# Designing a minibinder against a bacterial DUF433 domain-containing protein

Target sequence: MTERIQNVPGYQWIVADPDLLGGSPAVKGTRLSVAHILACLAEGMTGEDIAHDYPGFPPESLPEILRFAAEQMERLSSGGDAAA

Starting binder sequence: SVREEIEAFVERVLGMSREEVLRLIERLEASEEPHVAAVGRQLRKALRAKGRLTRKAVRRIVQDMVLYMEGSPPPNLTIEEFLEALMRLAEQV

All structures and outcomes here are computed predictions, not laboratory measurements.

## Round 1

Would L67→D be expected to hurt the starting binder's grip on the target?

Prediction: Yes, it would weaken binding greatly. L67, on binder helix 4, grazes target L21 and R31, and with aspartate the binder cannot be reliably placed. A charge may suit the neighborhood of nonpolar L21 poorly, even with an arginine nearby. The starting design remains the template, meaning the best design so far, which only an improvement replaces.

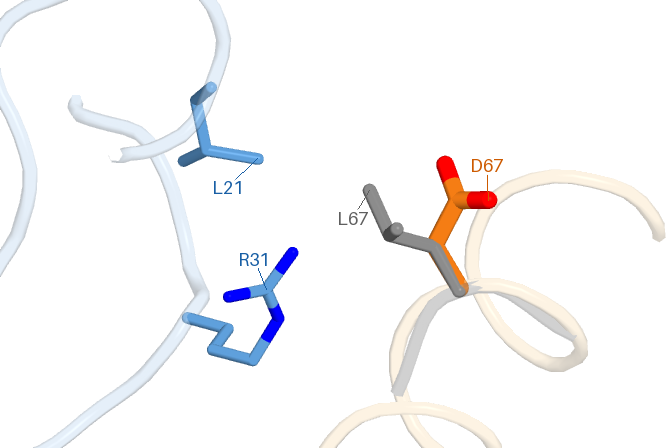
L67→D is overlaid on the template's pose near target L21 and R31, with the old side chain gray, the new one orange and target residues blue. Dashes in these pictures mark polar contacts in a single prediction; only those that persist from model to model count as bonds in the text.

## Round 2

Does L22→E + D64→F affect predicted binding?

Prediction: It doesn't appear to, so the template stays. Binder position 22, on helix 2, has no lasting target contact with either side chain. On helix 4, D64 hydrogen-bonds to target H36 and rests against it, while phenylalanine keeps only the packing. That hydrogen bond may be dispensable.

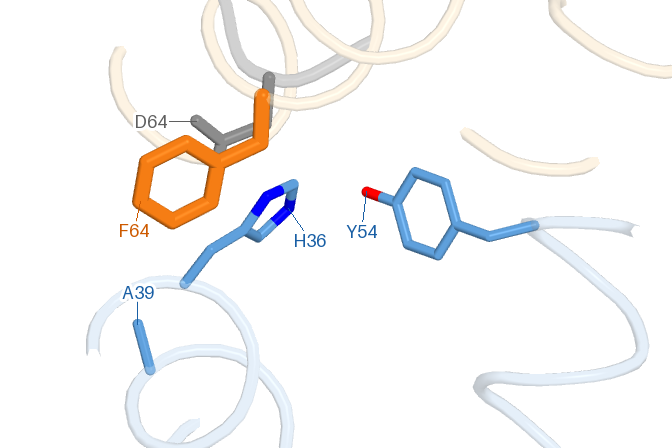
D64→F is shown with target H36, A39 and Y54.

## Round 3

Only variants with better predicted binding are worth keeping. Does A46→D + L67→V qualify?

Prediction: It doesn't; binding goes down. Binder A46, on helix 3, lightly touches target E43, as L67 does target L21 and R31. The variant has no dependable pose. Aspartate could repel E43, and the shorter valine could lose leucine's reach, but their effects cannot be separated.

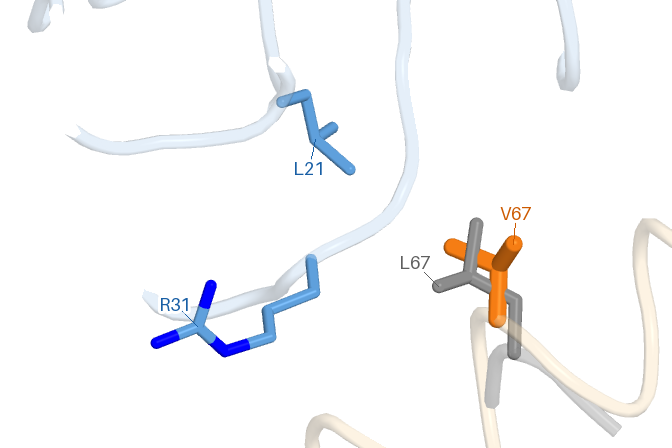
L67→V is shown beside target L21 and R31.

## Round 4

Is D64→E + Y68→E expected to give the target a stronger partner than the template?

Prediction: No, a much weaker one. Binder Y68, on helix 4, lies against target Y54 and P55 and hydrogen-bonds to the P55 backbone, while D64 engages target H36. With both glutamates, placement becomes uncertain. Losing the aromatic ring is a plausible cause, though neither swap is tested alone.

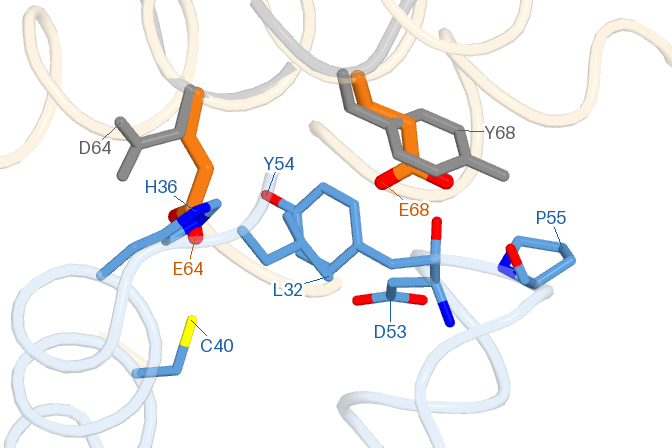
D64→E + Y68→E is overlaid on the template's pose near target residues including H36, Y54 and P55.

## Round 5

True or false: the E70→K variant is predicted to bind less tightly than the template.

Prediction: True, far less tightly. E70, on binder helix 4, has no persistent target contact, yet reversing its charge leaves no trustworthy pose. The template's contacts don't explain this result.

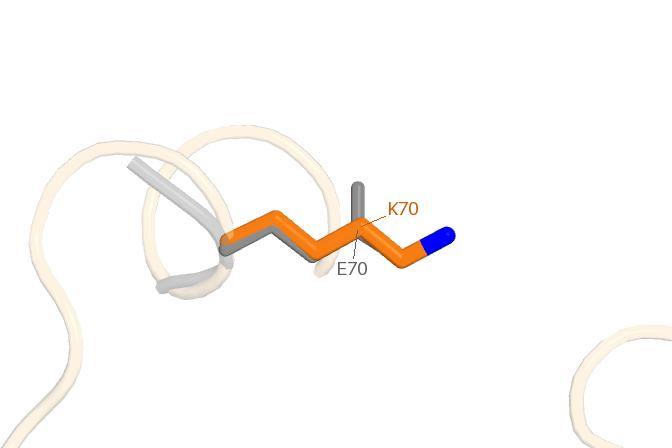
E70→K is overlaid on the template's pose, with no target residue close enough to draw.

## Round 6

After R41→K + K45→R, how well is this binder expected to bind?

Prediction: Probably much less well than before. On binder helix 3, R41 forms a salt bridge with target D53 and both packs against and hydrogen-bonds to target H52. Binder K45 lies along target M45 and D49, pairing with the latter's charge. Both swaps preserve positive charge, yet no clear pose emerges, suggesting that side-chain shape matters at one or both sites.

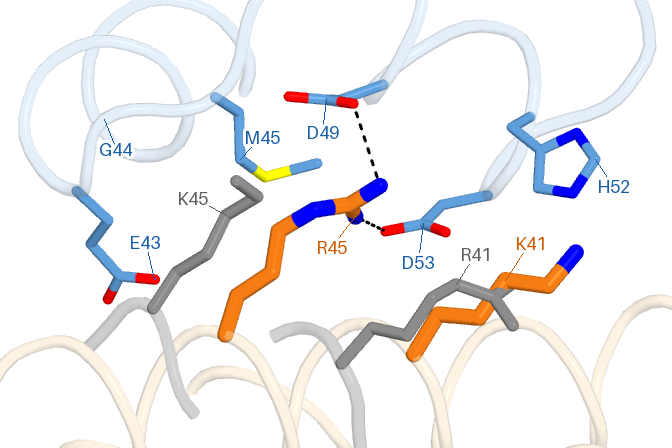
R41→K + K45→R is shown with target residues including M45, D49, H52 and D53.

## Round 7

Would M65→Q loosen the binder's modelled hold on the target?

Prediction: Yes, severely. M65, on binder helix 4, rests against target Y54. Glutamine is similar in length but ends in a polar amide, and the variant's position is unresolved. The aromatic ring probably favors a nonpolar neighbor.

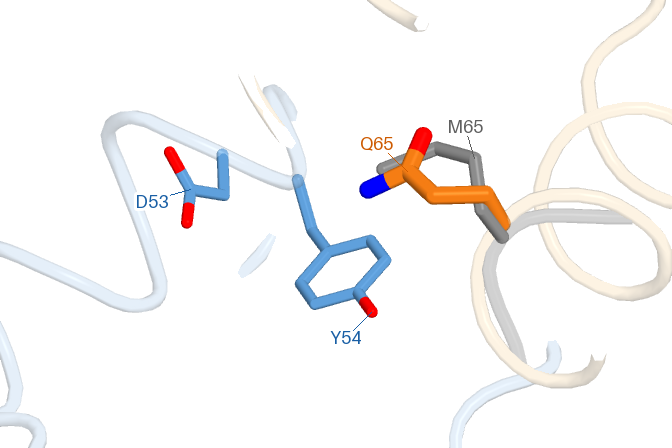
M65→Q is overlaid on the template's pose beside target D53 and Y54.

## Round 8

Does R41→K + A57→S change how the binder is predicted to bind?

Prediction: It seems to: binding weakens sharply. Binder R41 engages target H52 and D53, while A57, on helix 4, just reaches target E43. No reliable pose remains. R41→K has now appeared in two large losses, which casts suspicion on lysine, but it has a companion each time.

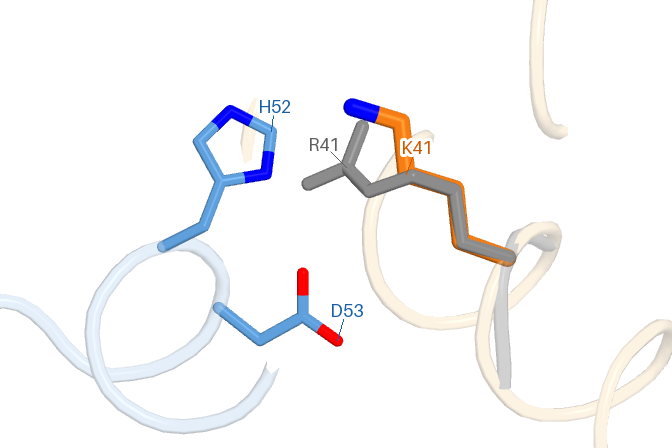
R41→K is overlaid on the template's pose beside target H52 and D53.

## Round 9

The budget covers only predicted gains in binding. Does A38→K + A46→N qualify?

Prediction: It doesn't; binding drops steeply. On binder helix 3, A38 sits against target D53 and A46 skims target E43. With the larger residues, the complex is poorly defined. Lysine could in principle pair with D53, but crowding at either site may outweigh that attraction.

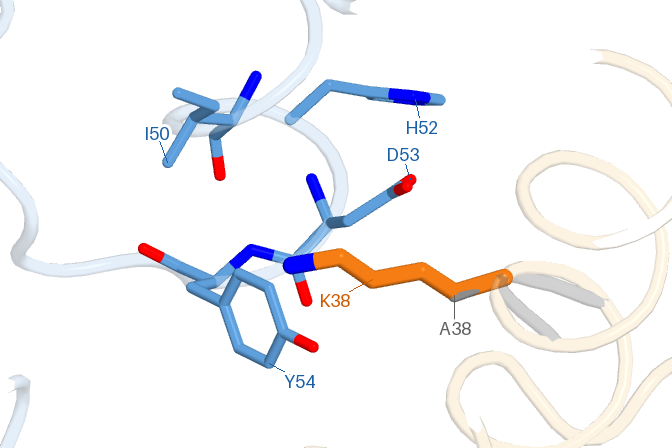
A38→K is overlaid on the template's pose near target I50, H52, D53 and Y54.

## Round 10

Does R41→S make a stronger predicted partner for the target than the template?

Prediction: No, a far weaker one. Serine is uncharged and probably too short to replace binder R41's salt bridge to target D53 or its contacts with target H52. The variant has no convincing pose. This lone swap supports the arginine's importance.

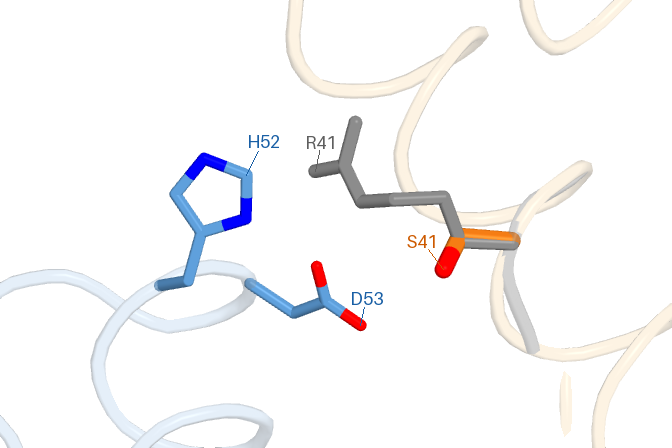
R41→S is overlaid on the template's pose next to target H52 and D53.

## Round 11

True or false: A49→L + R60→Y lowers predicted affinity relative to the template.

Prediction: True, and by a lot. Binder A49, on helix 3, brushes target E43, and R60, on helix 4, leans on target A39. The variant cannot be placed with confidence. Added bulk at 49 or lost charge at 60 could be responsible.

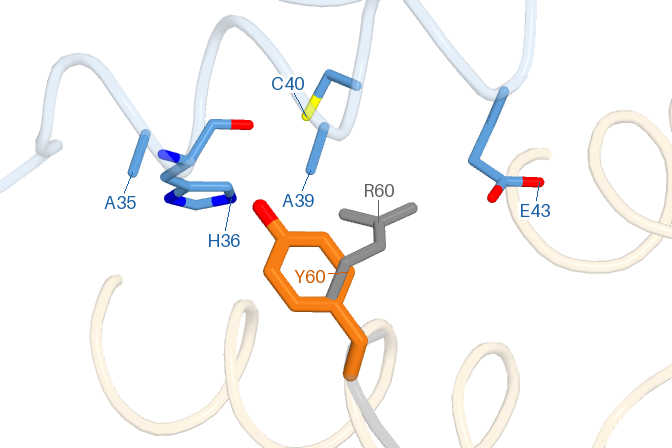
R60→Y is overlaid on the template's pose near target residues including H36, A39 and E43.

## Round 12

After Y68→F, how does predicted binding compare?

Prediction: It is probably weaker than before. Phenylalanine keeps the ring that binder Y68 sets against target Y54 and P55, but lacks the hydroxyl that bonds to the P55 backbone. The pose becomes doubtful, suggesting that the ring alone is not enough.

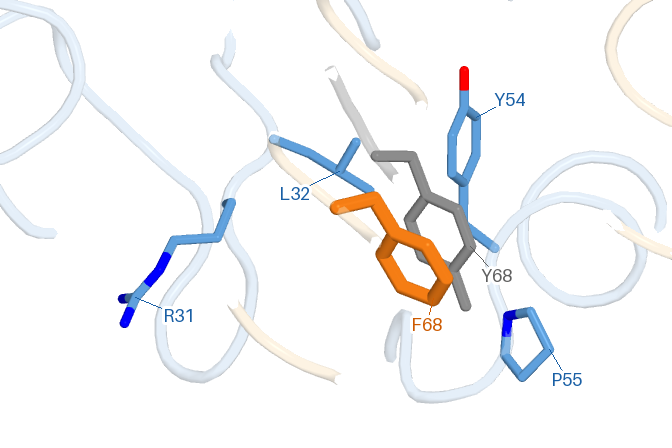
Y68→F is shown with target R31, L32, Y54 and P55.

## Round 13

Would A38→S hurt the binder's computed grip?

Prediction: Yes, it would weaken binding greatly. Binder A38 nestles against target D53, and adding just a hydroxyl leaves no settled pose. The spot may be too tight for anything larger, or may bury the polar group without a good partner.

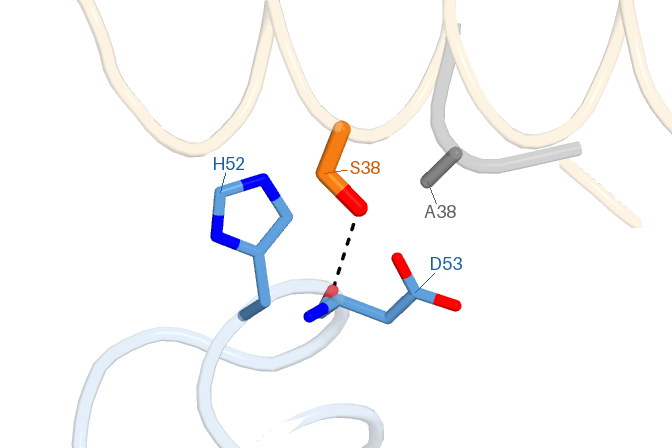
A38→S is shown beside target H52 and D53.

## Round 14

Does R60→Y on its own affect predicted binding?

Prediction: It seems to: binding weakens greatly, even without A49→L. Binder R60 lies against target A39, and with tyrosine the binder's placement is unclear. A rigid, neutral ring may be a poor substitute for a flexible, positive side chain near acidic target E43.

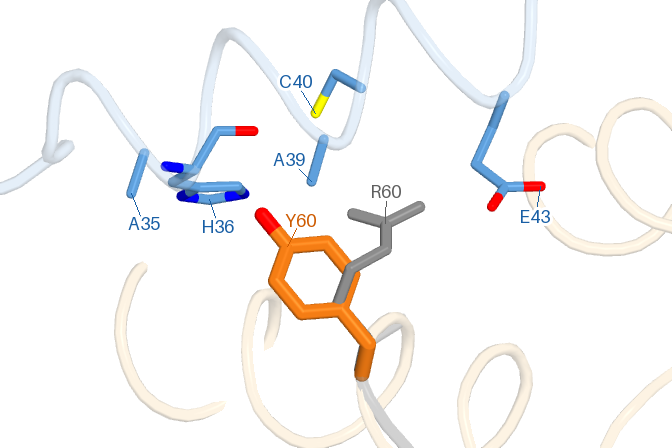
R60→Y is overlaid on the template's pose among target A35, H36, A39, C40 and E43.

## Round 15

A variant must improve predicted binding to go forward. Does D64→A + Y68→L qualify?

Prediction: It doesn't; binding falls a long way. Alanine cannot make binder D64's hydrogen bond to target H36, and leucine lacks the ring and hydroxyl that Y68 presents to target Y54 and P55. No firm pose results. Rounds 2 and 12 make position 68 the likelier cause, without proving it.

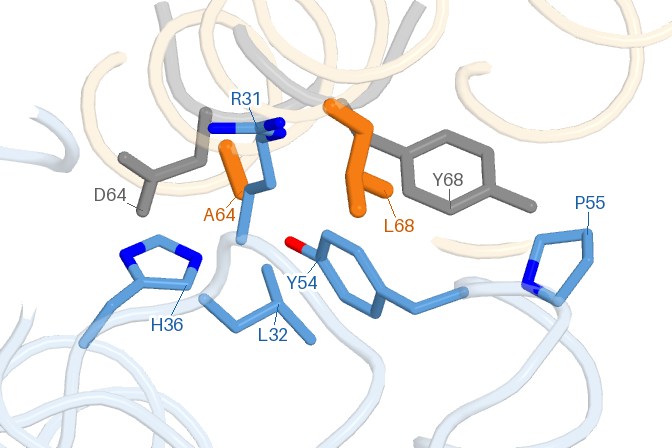
D64→A + Y68→L is shown with target R31, L32, H36, Y54 and P55.

## Round 16

Is A46→M predicted to give the target a stronger partner than the template?

Prediction: No, a weaker one. Binder A46 makes only glancing contact with target E43, and methionine leaves the docking uncertain. A long, nonpolar side chain may fit poorly beside that carboxylate.

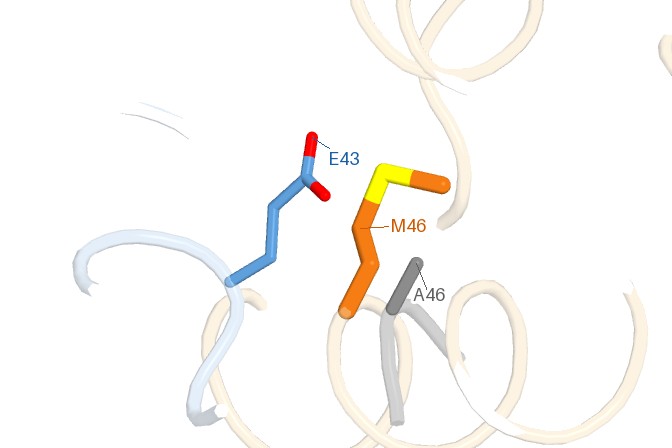
A46→M is shown beside target E43.

## Round 17

True or false: the K45→F + A46→S variant is expected to bind less tightly than the template.

Prediction: False; it binds far more tightly and becomes the new template. Binder F45 gives up lysine's salt bridge to target D49 but still packs against M45 and D49, and now reaches target G44. Binder S46 turns alanine's faint touch on target E43 into a hydrogen bond.

Elsewhere, binder K50 gains a salt bridge to E43, and binder R60 gains packing and a hydrogen bond with target H36. Binder Y68 loses its packing against target P55. The phenyl ring plausibly covers the target's G44–M45 loop better, while serine offers E43 a donor with little added bulk. Neither swap can be credited alone.

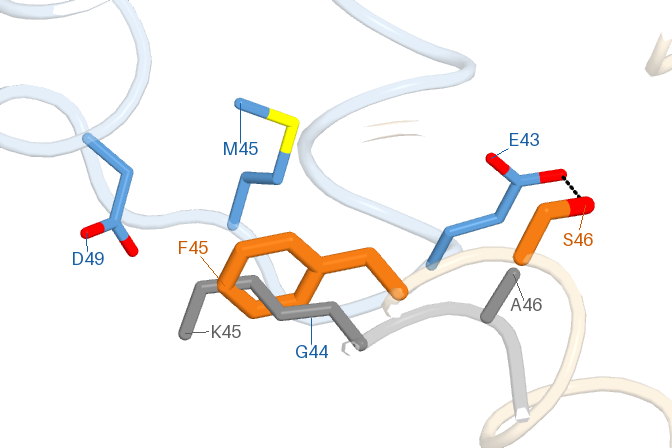
K45→F + A46→S is shown with target E43, G44, M45 and D49.

## Round 18

After L67→D on the new template, how well is the binder expected to bind?

Prediction: Probably much less well, so the swap is dropped. Binder L67 now rests on target L21 and has a backbone hydrogen bond with target R31. Aspartate keeps both, and binder R41 gains packing against target H52, so the contacts alone don't explain the loss. As in round 1, putting a charge against L21 may be costly.

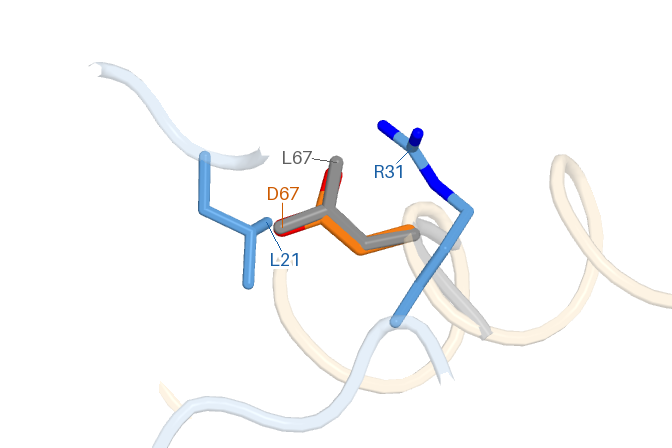
L67→D is shown with target L21 and R31.

## Round 19

Would D64→A hurt the binder's predicted grip on the target?

Prediction: No, it would improve it, and the swap is kept. In this template, binder D64 touches target H36 without a hydrogen bond. Alanine preserves that contact, while binder L67 gains packing against target L20 and R31. Removing a carboxylate that no longer bonds to H36 may lower the cost of shedding water, consistent with the tolerance of phenylalanine in round 2.

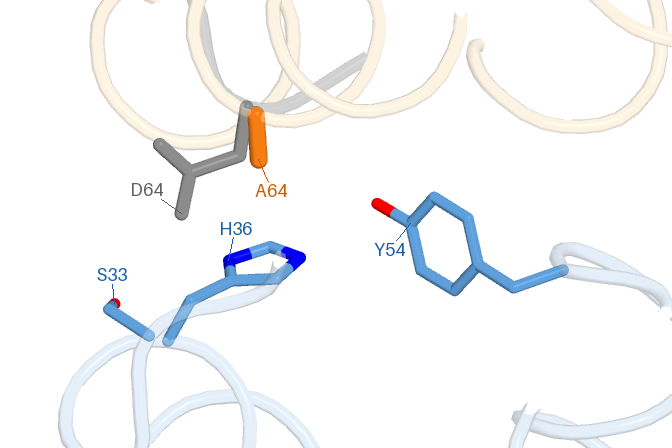
D64→A is shown with target S33, H36 and Y54.

## The resulting design

The best design carries K45→F + A46→S + D64→A. It has a confidently modelled interface and is predicted to bind far better than the start.

Final binder sequence: SVREEIEAFVERVLGMSREEVLRLIERLEASEEPHVAAVGRQLRFSLRAKGRLTRKAVRRIVQAMVLYMEGSPPPNLTIEEFLEALMRLAEQV

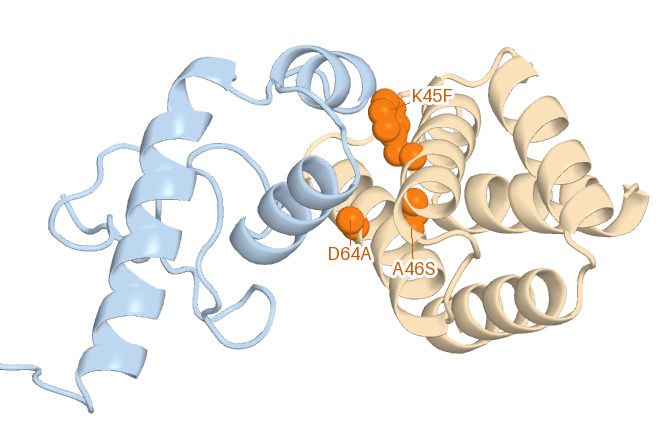
The whole final complex shows the target in pale blue and the binder in pale orange, with K45→F + A46→S + D64→A as orange spheres.

## What this target wants from a binder

On binder helix 3, the predictions favor positive charges and hydrogen-bond donors facing the target's acidic residues. R41 pairs with target D53, and Q42, never varied, hydrogen-bonds to target D53 and Y54. S46 and K50 engage target E43. Alanine suits the close contact at position 38, and aromatic F45 over target G44 and M45 is favored together with small, polar S46.

On binder helix 4, they favor nonpolar packing: A64 against target H36, M65 against target Y54, and L67 against target L20, L21 and R31. Position 68 prefers tyrosine, whose ring meets target L32, Y54 and P55 in the final design and whose hydroxyl can bond to the P55 backbone. Charges flank this patch, with binder R60 pairing with target E43 and binder E70 with target R31. The latter may explain the earlier cost of E70→K.

The predictions argue against aspartate at binder position 67, glutamine at 65, serine at 38 or 41, a long side chain at 46, tyrosine at 60, charge reversal at 70 and removal of the Y68 hydroxyl. They also caution against treating lysine and arginine as interchangeable on helix 3.